Side chains at the interface of a CheW minibinder

An isoleucine on a strand of CheW, a coupling protein of bacterial chemotaxis, lies where two helices of a 91-residue minibinder meet this target. Around it are an asparagine, a glycine-containing loop and a largely hydrophobic patch.

Target sequence: MALDYQTSREFVTVRIAGQLCGAPVSEIREVFAPQSITPVPLARPEIAGLLNLRGRIVTVIDARMRLGLPAREADAPCMSLGLERGAELFGVLVDEVGEVLRLGQDTFEPVPAHLDARWRSLLSGVHRLETELLAILDMDRLITADMAMVA

Starting binder: PSYNYEGFSPEERERIERIERLNRIVDRIIKAVVGEGELYGSAEEEERQLRERFYRAAREVDRFEDPEDRRFLQRIMEQVKRFLRRFGKYV

Predicted complex (target, then binder):
Amino acid sequence: MALDYQTSREFVTVRIAGQLCGAPVSEIREVFAPQSITPVPLARPEIAGLLNLRGRIVTVIDARMRLGLPAREADAPCMSLGLERGAELFGVLVDEVGEVLRLGQDTFEPVPAHLDARWRSLLSGVHRLETELLAILDMDRLITADMAMVA
Amino acid sequence: PSYNYEGFSPEERERIERIERLNRIVDRIIKAVVGEGELYGSAEEEERQLRERFYRAAREVDRFEDPEDRRFLQRIMEQVKRFLRRFGKYV
């Protein structure tokens, strides 16, 4: 069935270690090039560190590490998706930011049951595109508390 | 500093330099509290050490004479505190 205009959603497309993912546009406050991330040695690998973005502390989440993907090469370029939750600001590191897609329910599928548990817990669904799947990130789960510091 | 100051008024240069100083202080605060330092001993001893680092930095911030700078840095300290509480139990 053709899509109802009111049921379509927009997604910022990103690449994370070659995987095509989407983040709901409504959840992203800004996209920025991260600079001067201070690592937190005792934090889990999913915490890339903290940075100062125009006078606000950003907790930087490494999406590769959160999804169990290989670490980014040293000095490889990346971008950050900025999110705000309450008084806290988060940045989710991705390898590349692409175009915005508007997609409706006709291409939506639930998260495939055969994906490993980590991916299933961090996606809210997928959209089947012409040649690829777009994995829709659950941004709240990406930034949440199972990132307790090591030890 | 990375900025080319040519073409800026003296007032604009002063503002830019102040912002750069404050950003360097923020970077030092982050590093001093959560950055590269080693922690030794049990988890409880590590928690105590991080708490001591945090409150030492907070006391230094409270001593800043310029009230606008002090308030800005105090807001930074509150954000670092929230990070520690979300991802640790140290403050």
């Amino acid at each position: 069935m053709a899509l109802d205009y009111q049921t379509s959603r927009e997604f910022v497309t990103v690449r994370i270690a070659g995987q095509l993912c989407g983040a709901p546009v409504s959840e992203i406050r800004e996209v920025f090039a991260p600079q001067s991330i201070t690592p937190v040695p005792l934090a889990r690998p999913e915490i890339a560190g903290l940075l100062n973005l125009r006078g606000r502390i950003v907790t930087v989440i490494d999406a590769r590490m959160r999804l169990g993907l290989p670490a980014r090469e040293a000095d490889a370029p990346c971008m950050s998706l900025g999110l705000e939750r309450g008084a806290e600001l988060f940045g989710v590191l991705v390898d590349e930011v692409g175009e915005v897609l508007r997609l409706g329910q006709d291409t939506f599928e639930p998260v495939p049951a055969h994906l490993d548990a980590r991916w299933r817990s961090l996606l809210s669904g997928v959209h089947r595109l012409e040649t690829e799947l777009l994995a829709i990130l659950d941004m709240d789960r990406l930034i949440t508390a199972d990132m307790a510091m090591v030890a | 500093p990375s900025y080319n100051y040519e073409g800026f008024s003296p007032e604009e240069r002063e503002r830019i330099e102040r912002i750069e100083r404050l950003n360097r202080i923020v970077d030092r605060i982050i590093k001093a509290v959560v950055g590269e330092g080693e922690l030794y001993g049990s988890a409880e001893e590590e928690e105590r050490q991080l708490r001591e680092r945090f409150y030492r930095a907070a006391r230094e911030v409270d001593r800043f004479e310029d009230p606008e700078d002090r308030r800005f840095l105090q807001r930074i300290m509150e954000q670092v505190k929230r990070f520690l509480r979300r991802f640790g139990k140290y403050v």

All structures and binding outcomes here are computed, and none is measured. Each variant is built on the best design so far, the incumbent, and compared with it.

Will the target be bound less tightly after the binder substitutions V26→I and F72→L? No, about equally tightly by prediction, so the incumbent stays. In helix 1, position 26 rests against target N52 either way. In helix 3, leucine only grazes target G55, where phenylalanine lies snugly.

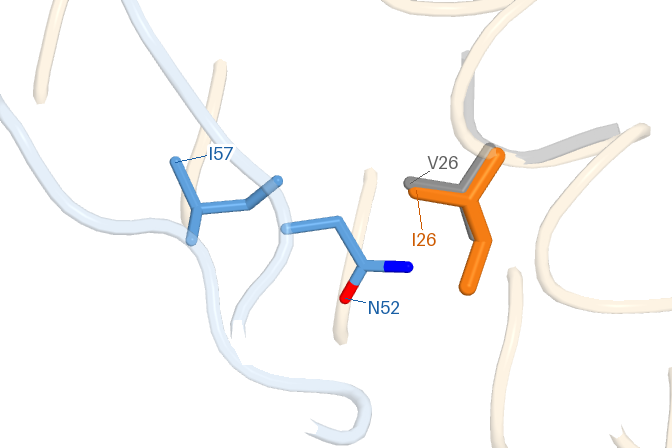
V26→I near target N52 and I57, with the old side chain gray, the new one orange and target residues blue. These views use one predicted model apiece and draw its polar contacts as dashes; only those that persist from model to model count as bonds in the text.

Does the K89→I variant bind more tightly or more loosely? More tightly, the model says, and it becomes the incumbent. Neither side chain at this loop position keeps hold of the target. Binder R86 and F87 gain contacts with target M147 and A148 respectively, so the benefit may be indirect.

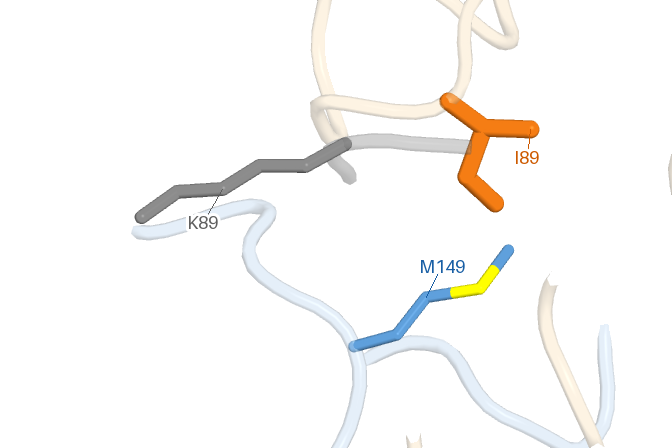
K89→I, shown with target M149.

How does I76→Y affect the favorability of binding? It falls steeply in the prediction. The helix 3 isoleucine sits against target G55, while the tyrosine variant cannot be placed reliably on the target. Probably a large ring with a polar tip has no room so near the target's backbone.

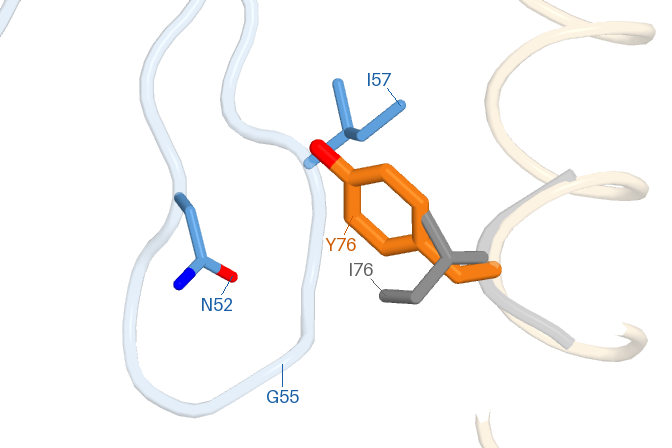
I76→Y, shown with target N52, G55 and I57.

What should we expect of F72→T? Binding is likely impaired. Phenylalanine covers target G55, whereas threonine makes no lasting contact. Glycine leaves its backbone open to a large hydrophobic group, and the earlier leucine may reach just far enough where threonine falls short.

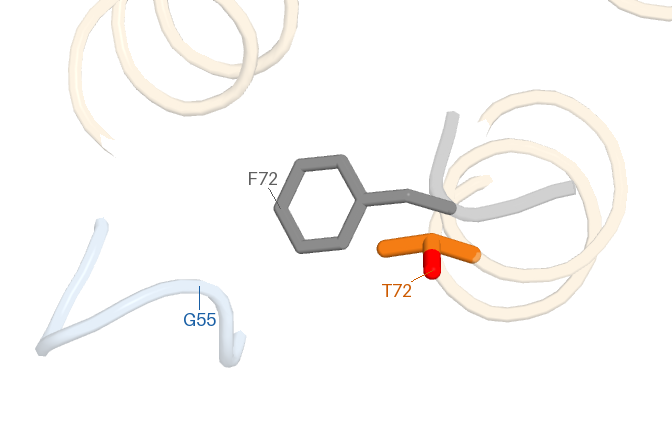
F72→T, shown with target G55.

Will the hold on the target weaken after N23→M and I30→F? Yes, it is predicted to be far weaker, with no dependable pose. In the incumbent's helix 1, N23 hydrogen-bonds to target N52, and I30 nestles among target T38, L50 and I57. A lost hydrogen bond, an oversized ring or both could be responsible.

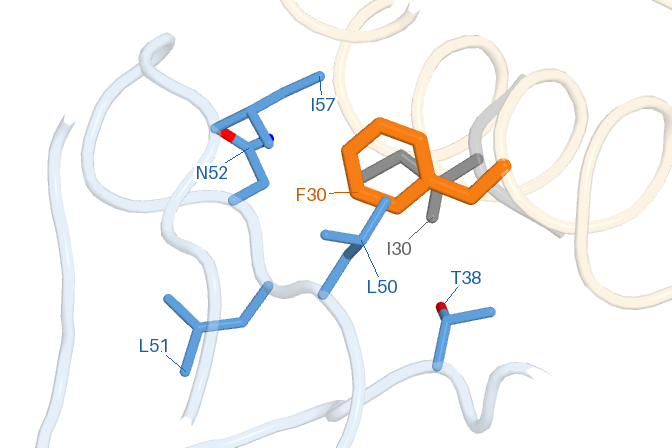
I30→F, shown with target T38, L50, N52 and I57.

Can you tell whether N23→S binds more tightly or more loosely? Neither: computed binding is about the same, and the incumbent stays. Serine still hydrogen-bonds to target N52 and adds a backbone hydrogen bond with it, suggesting that either small polar residue serves here.

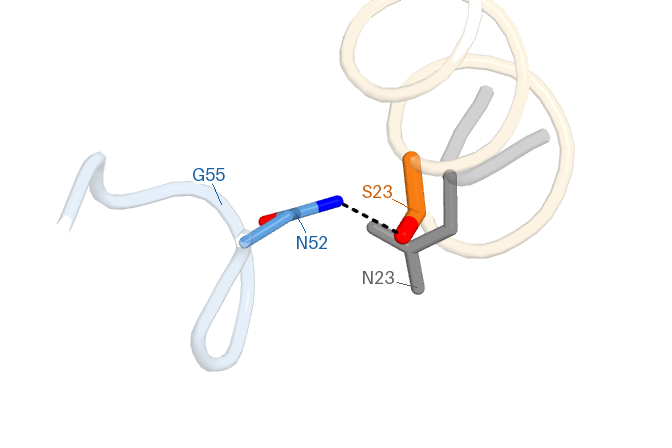
N23→S, shown with target N52 and G55.

What happens to the favorability of binding with R86→L? It goes down in the model. The helix 3 arginine forms a salt bridge with target E88 and also lies against target F90 and M147. Leucine merely brushes target E88 and A148. Binder L39 gains contact with target P41, apparently too little to replace the charge pair and packing.

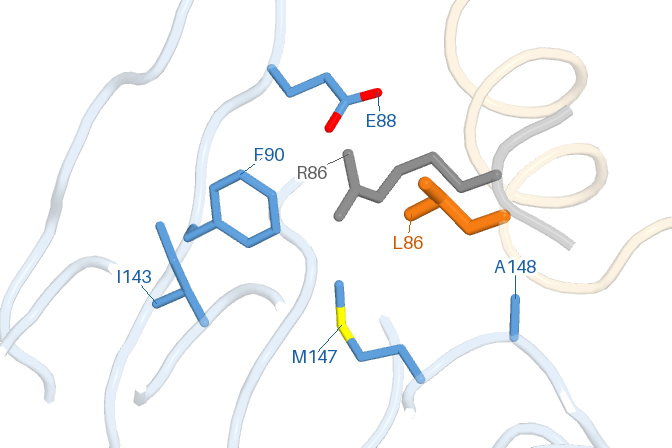
R86→L, shown with target E88, F90, M147 and A148.

What is the expected outcome of E36→W? Likely weaker binding. The loop glutamate has no stable partner on the target, and tryptophan reaches target P41, but binder F87 loses target A148. The added bulk may shift the binder's seating, so a new contact need not be a net gain.

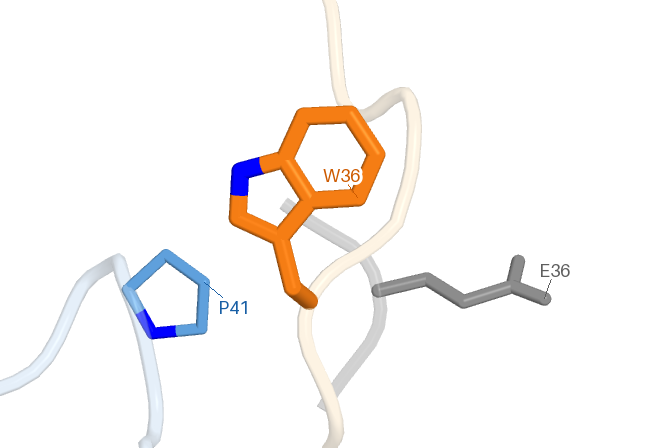
E36→W, shown with target P41.

Will the target be bound less tightly after Q79→R? Yes, far less tightly by prediction, and no trustworthy pose emerges. The helix 3 glutamine presses against target I57 and hydrogen-bonds to its backbone. Arginine, longer and charged, probably cannot reproduce that geometry.

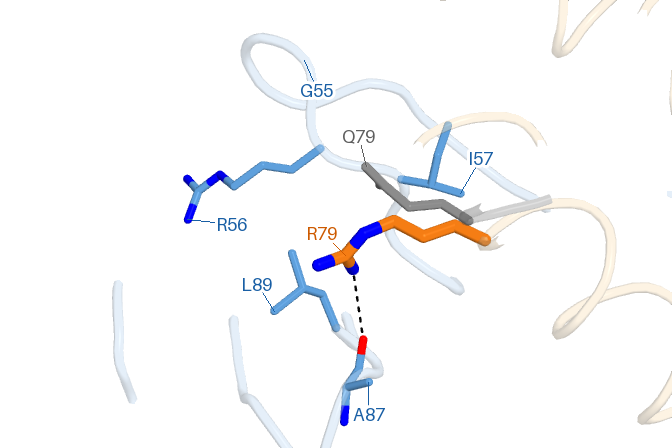
Q79→R, shown with target G55, R56 and I57.

Do I30→M and Q79→V together tighten or loosen binding? They loosen it greatly in the model, leaving the binder's placement uncertain. Valine's side chain cannot make glutamine's hydrogen bond to target I57, and flexible methionine replaces a branched residue fitted against target T38, L50 and I57. Their shares of the loss cannot be separated.

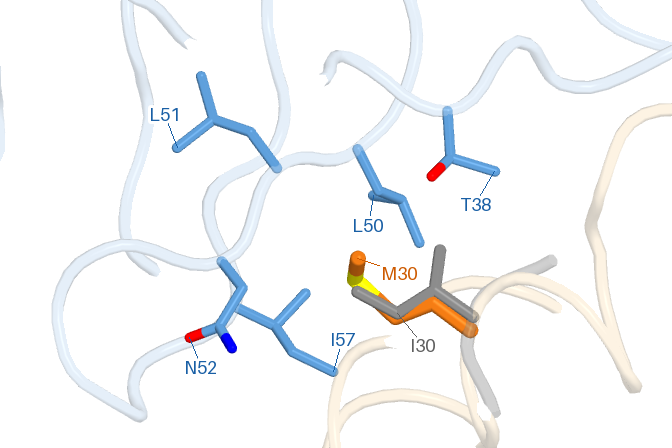
I30→M, shown with target T38, L50 and I57.

How does binding favorability respond to V26→R with Q79→I? Its predicted drop is large, again without a reliable pose. A long charged chain replaces the valine against target N52, and the side-chain hydrogen bond to target I57 becomes impossible. Every variant lacking Q79 has fared badly, which points to glutamine, though arginine may contribute.

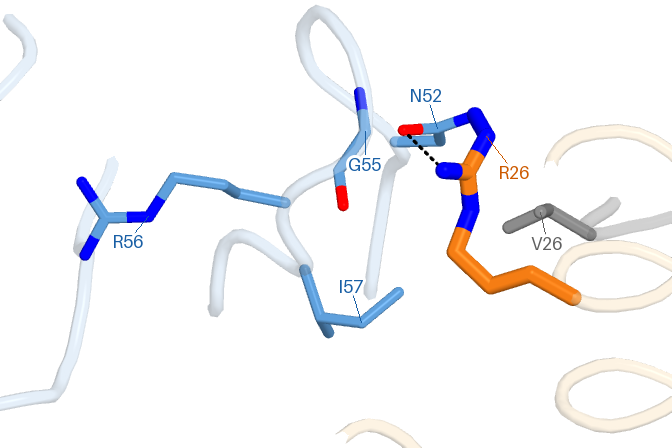
V26→R, shown with target N52, G55 and I57.

What would you expect from F87→L? Binding is likely much improved, and this variant becomes the incumbent. The helix 3 phenylalanine contacts target A43, M147 and A148, and leucine keeps A43 and M147. The contacts alone do not explain the gain; perhaps the smaller side chain lets the helix settle more comfortably.

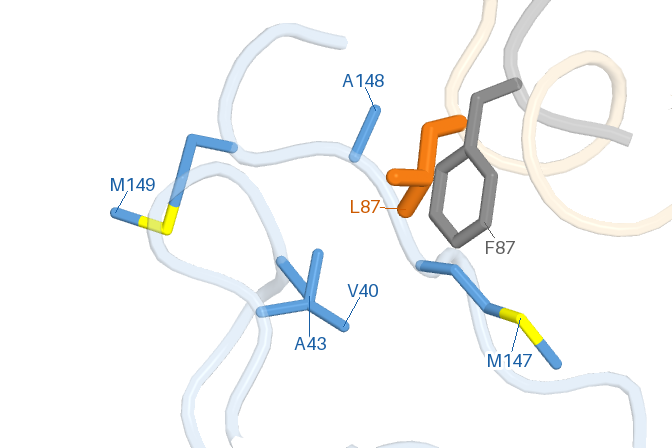
F87→L, shown with target V40, A43, M147 and A148.

Will the target be held less tightly after I19→F and E46→Q? No, more tightly by prediction, and both are carried forward. In helix 1, isoleucine has no persistent target contact, whereas phenylalanine lies against target R54, and aromatic rings often pair well with arginine. In helix 2, position 46 loses its charge but still touches the hydrophobic target L42. Either substitution could supply the benefit.

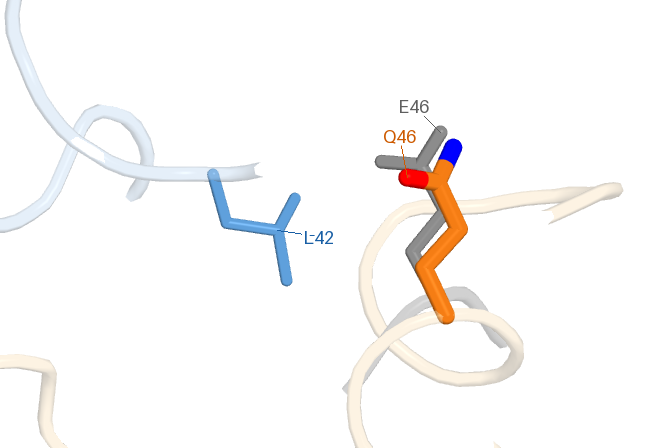
E46→Q, shown with target L42.

Is the I89→R variant a tighter or a looser binder? Looser, the model says, so isoleucine stays. Isoleucine skims target L42 and arginine skims target M149, while binder L39 and R82 gain contacts with target L42 and E88 respectively. None of this explains the loss, but lysine also trails isoleucine here, so a long positive side chain may be unwelcome.

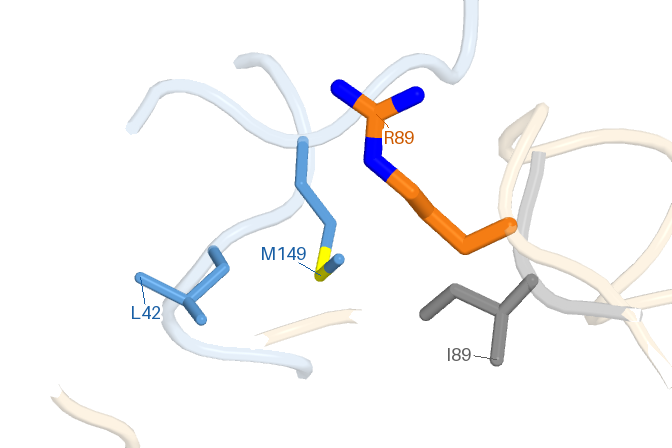
I89→R, shown with target L42 and M149.

How is the favorability of binding affected by F83→I? It is essentially unchanged in the prediction, and the incumbent stays. The helix 3 phenylalanine spans target V40, I47, L50 and T59, while isoleucine meets target L50 and I57. Binder L87 takes up target V40 and I47, which may compensate, although other contacts lapse, including binder F72 with target G55.

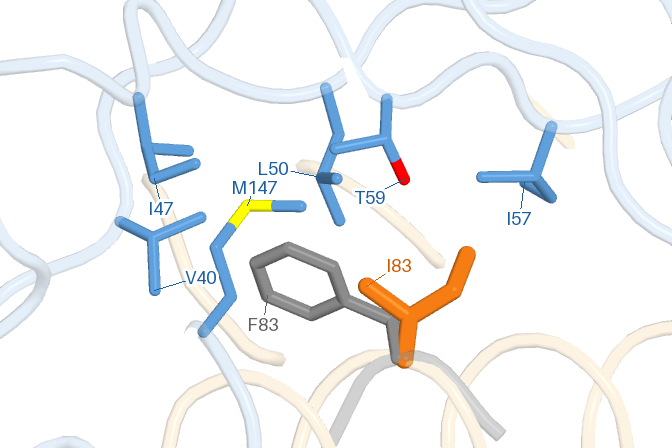
F83→I, shown with target V40, I47, L50, I57 and T59.

The best design overall carries I19→F, E46→Q, F87→L and K89→I, and is predicted to bind far better than the start, with a confidently modelled interface.

Final binder: PSYNYEGFSPEERERIERFERLNRIVDRIIKAVVGEGELYGSAEEQERQLRERFYRAAREVDRFEDPEDRRFLQRIMEQVKRFLRRLGIYV

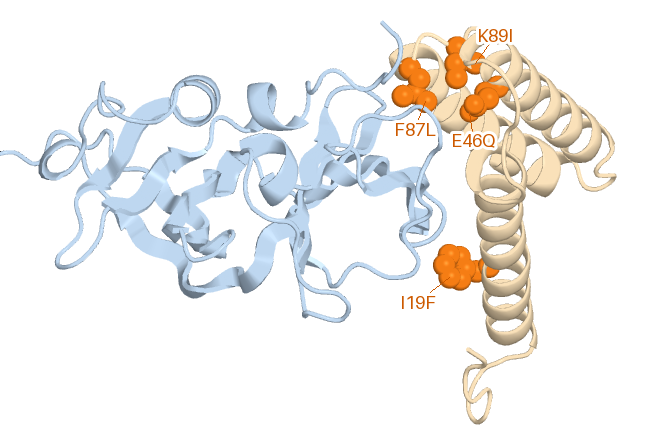
The final complex, with the target pale blue, the binder pale orange and side chains that differ from the start as orange spheres.

What, then, does CheW want from a binder? The predictions favor a hydrophobic face with well-placed polar partners: glutamine at binder position 79 for the backbone of target I57, arginine at 86 for target E88, and asparagine or serine at 23 for target N52. For the binder's packing they favor isoleucine at 30 and 76, a sizeable hydrophobic residue at 72, phenylalanine or isoleucine at 83, and especially leucine over phenylalanine at 87. At its edges they favor isoleucine at 89 and the pair F19 and Q46.

They count against replacing binder Q79 or R86, and against tyrosine at 76, tryptophan at 36, threonine at 72 and positive charge at 89. Changing I30 also looks risky, though that evidence comes only from paired substitutions.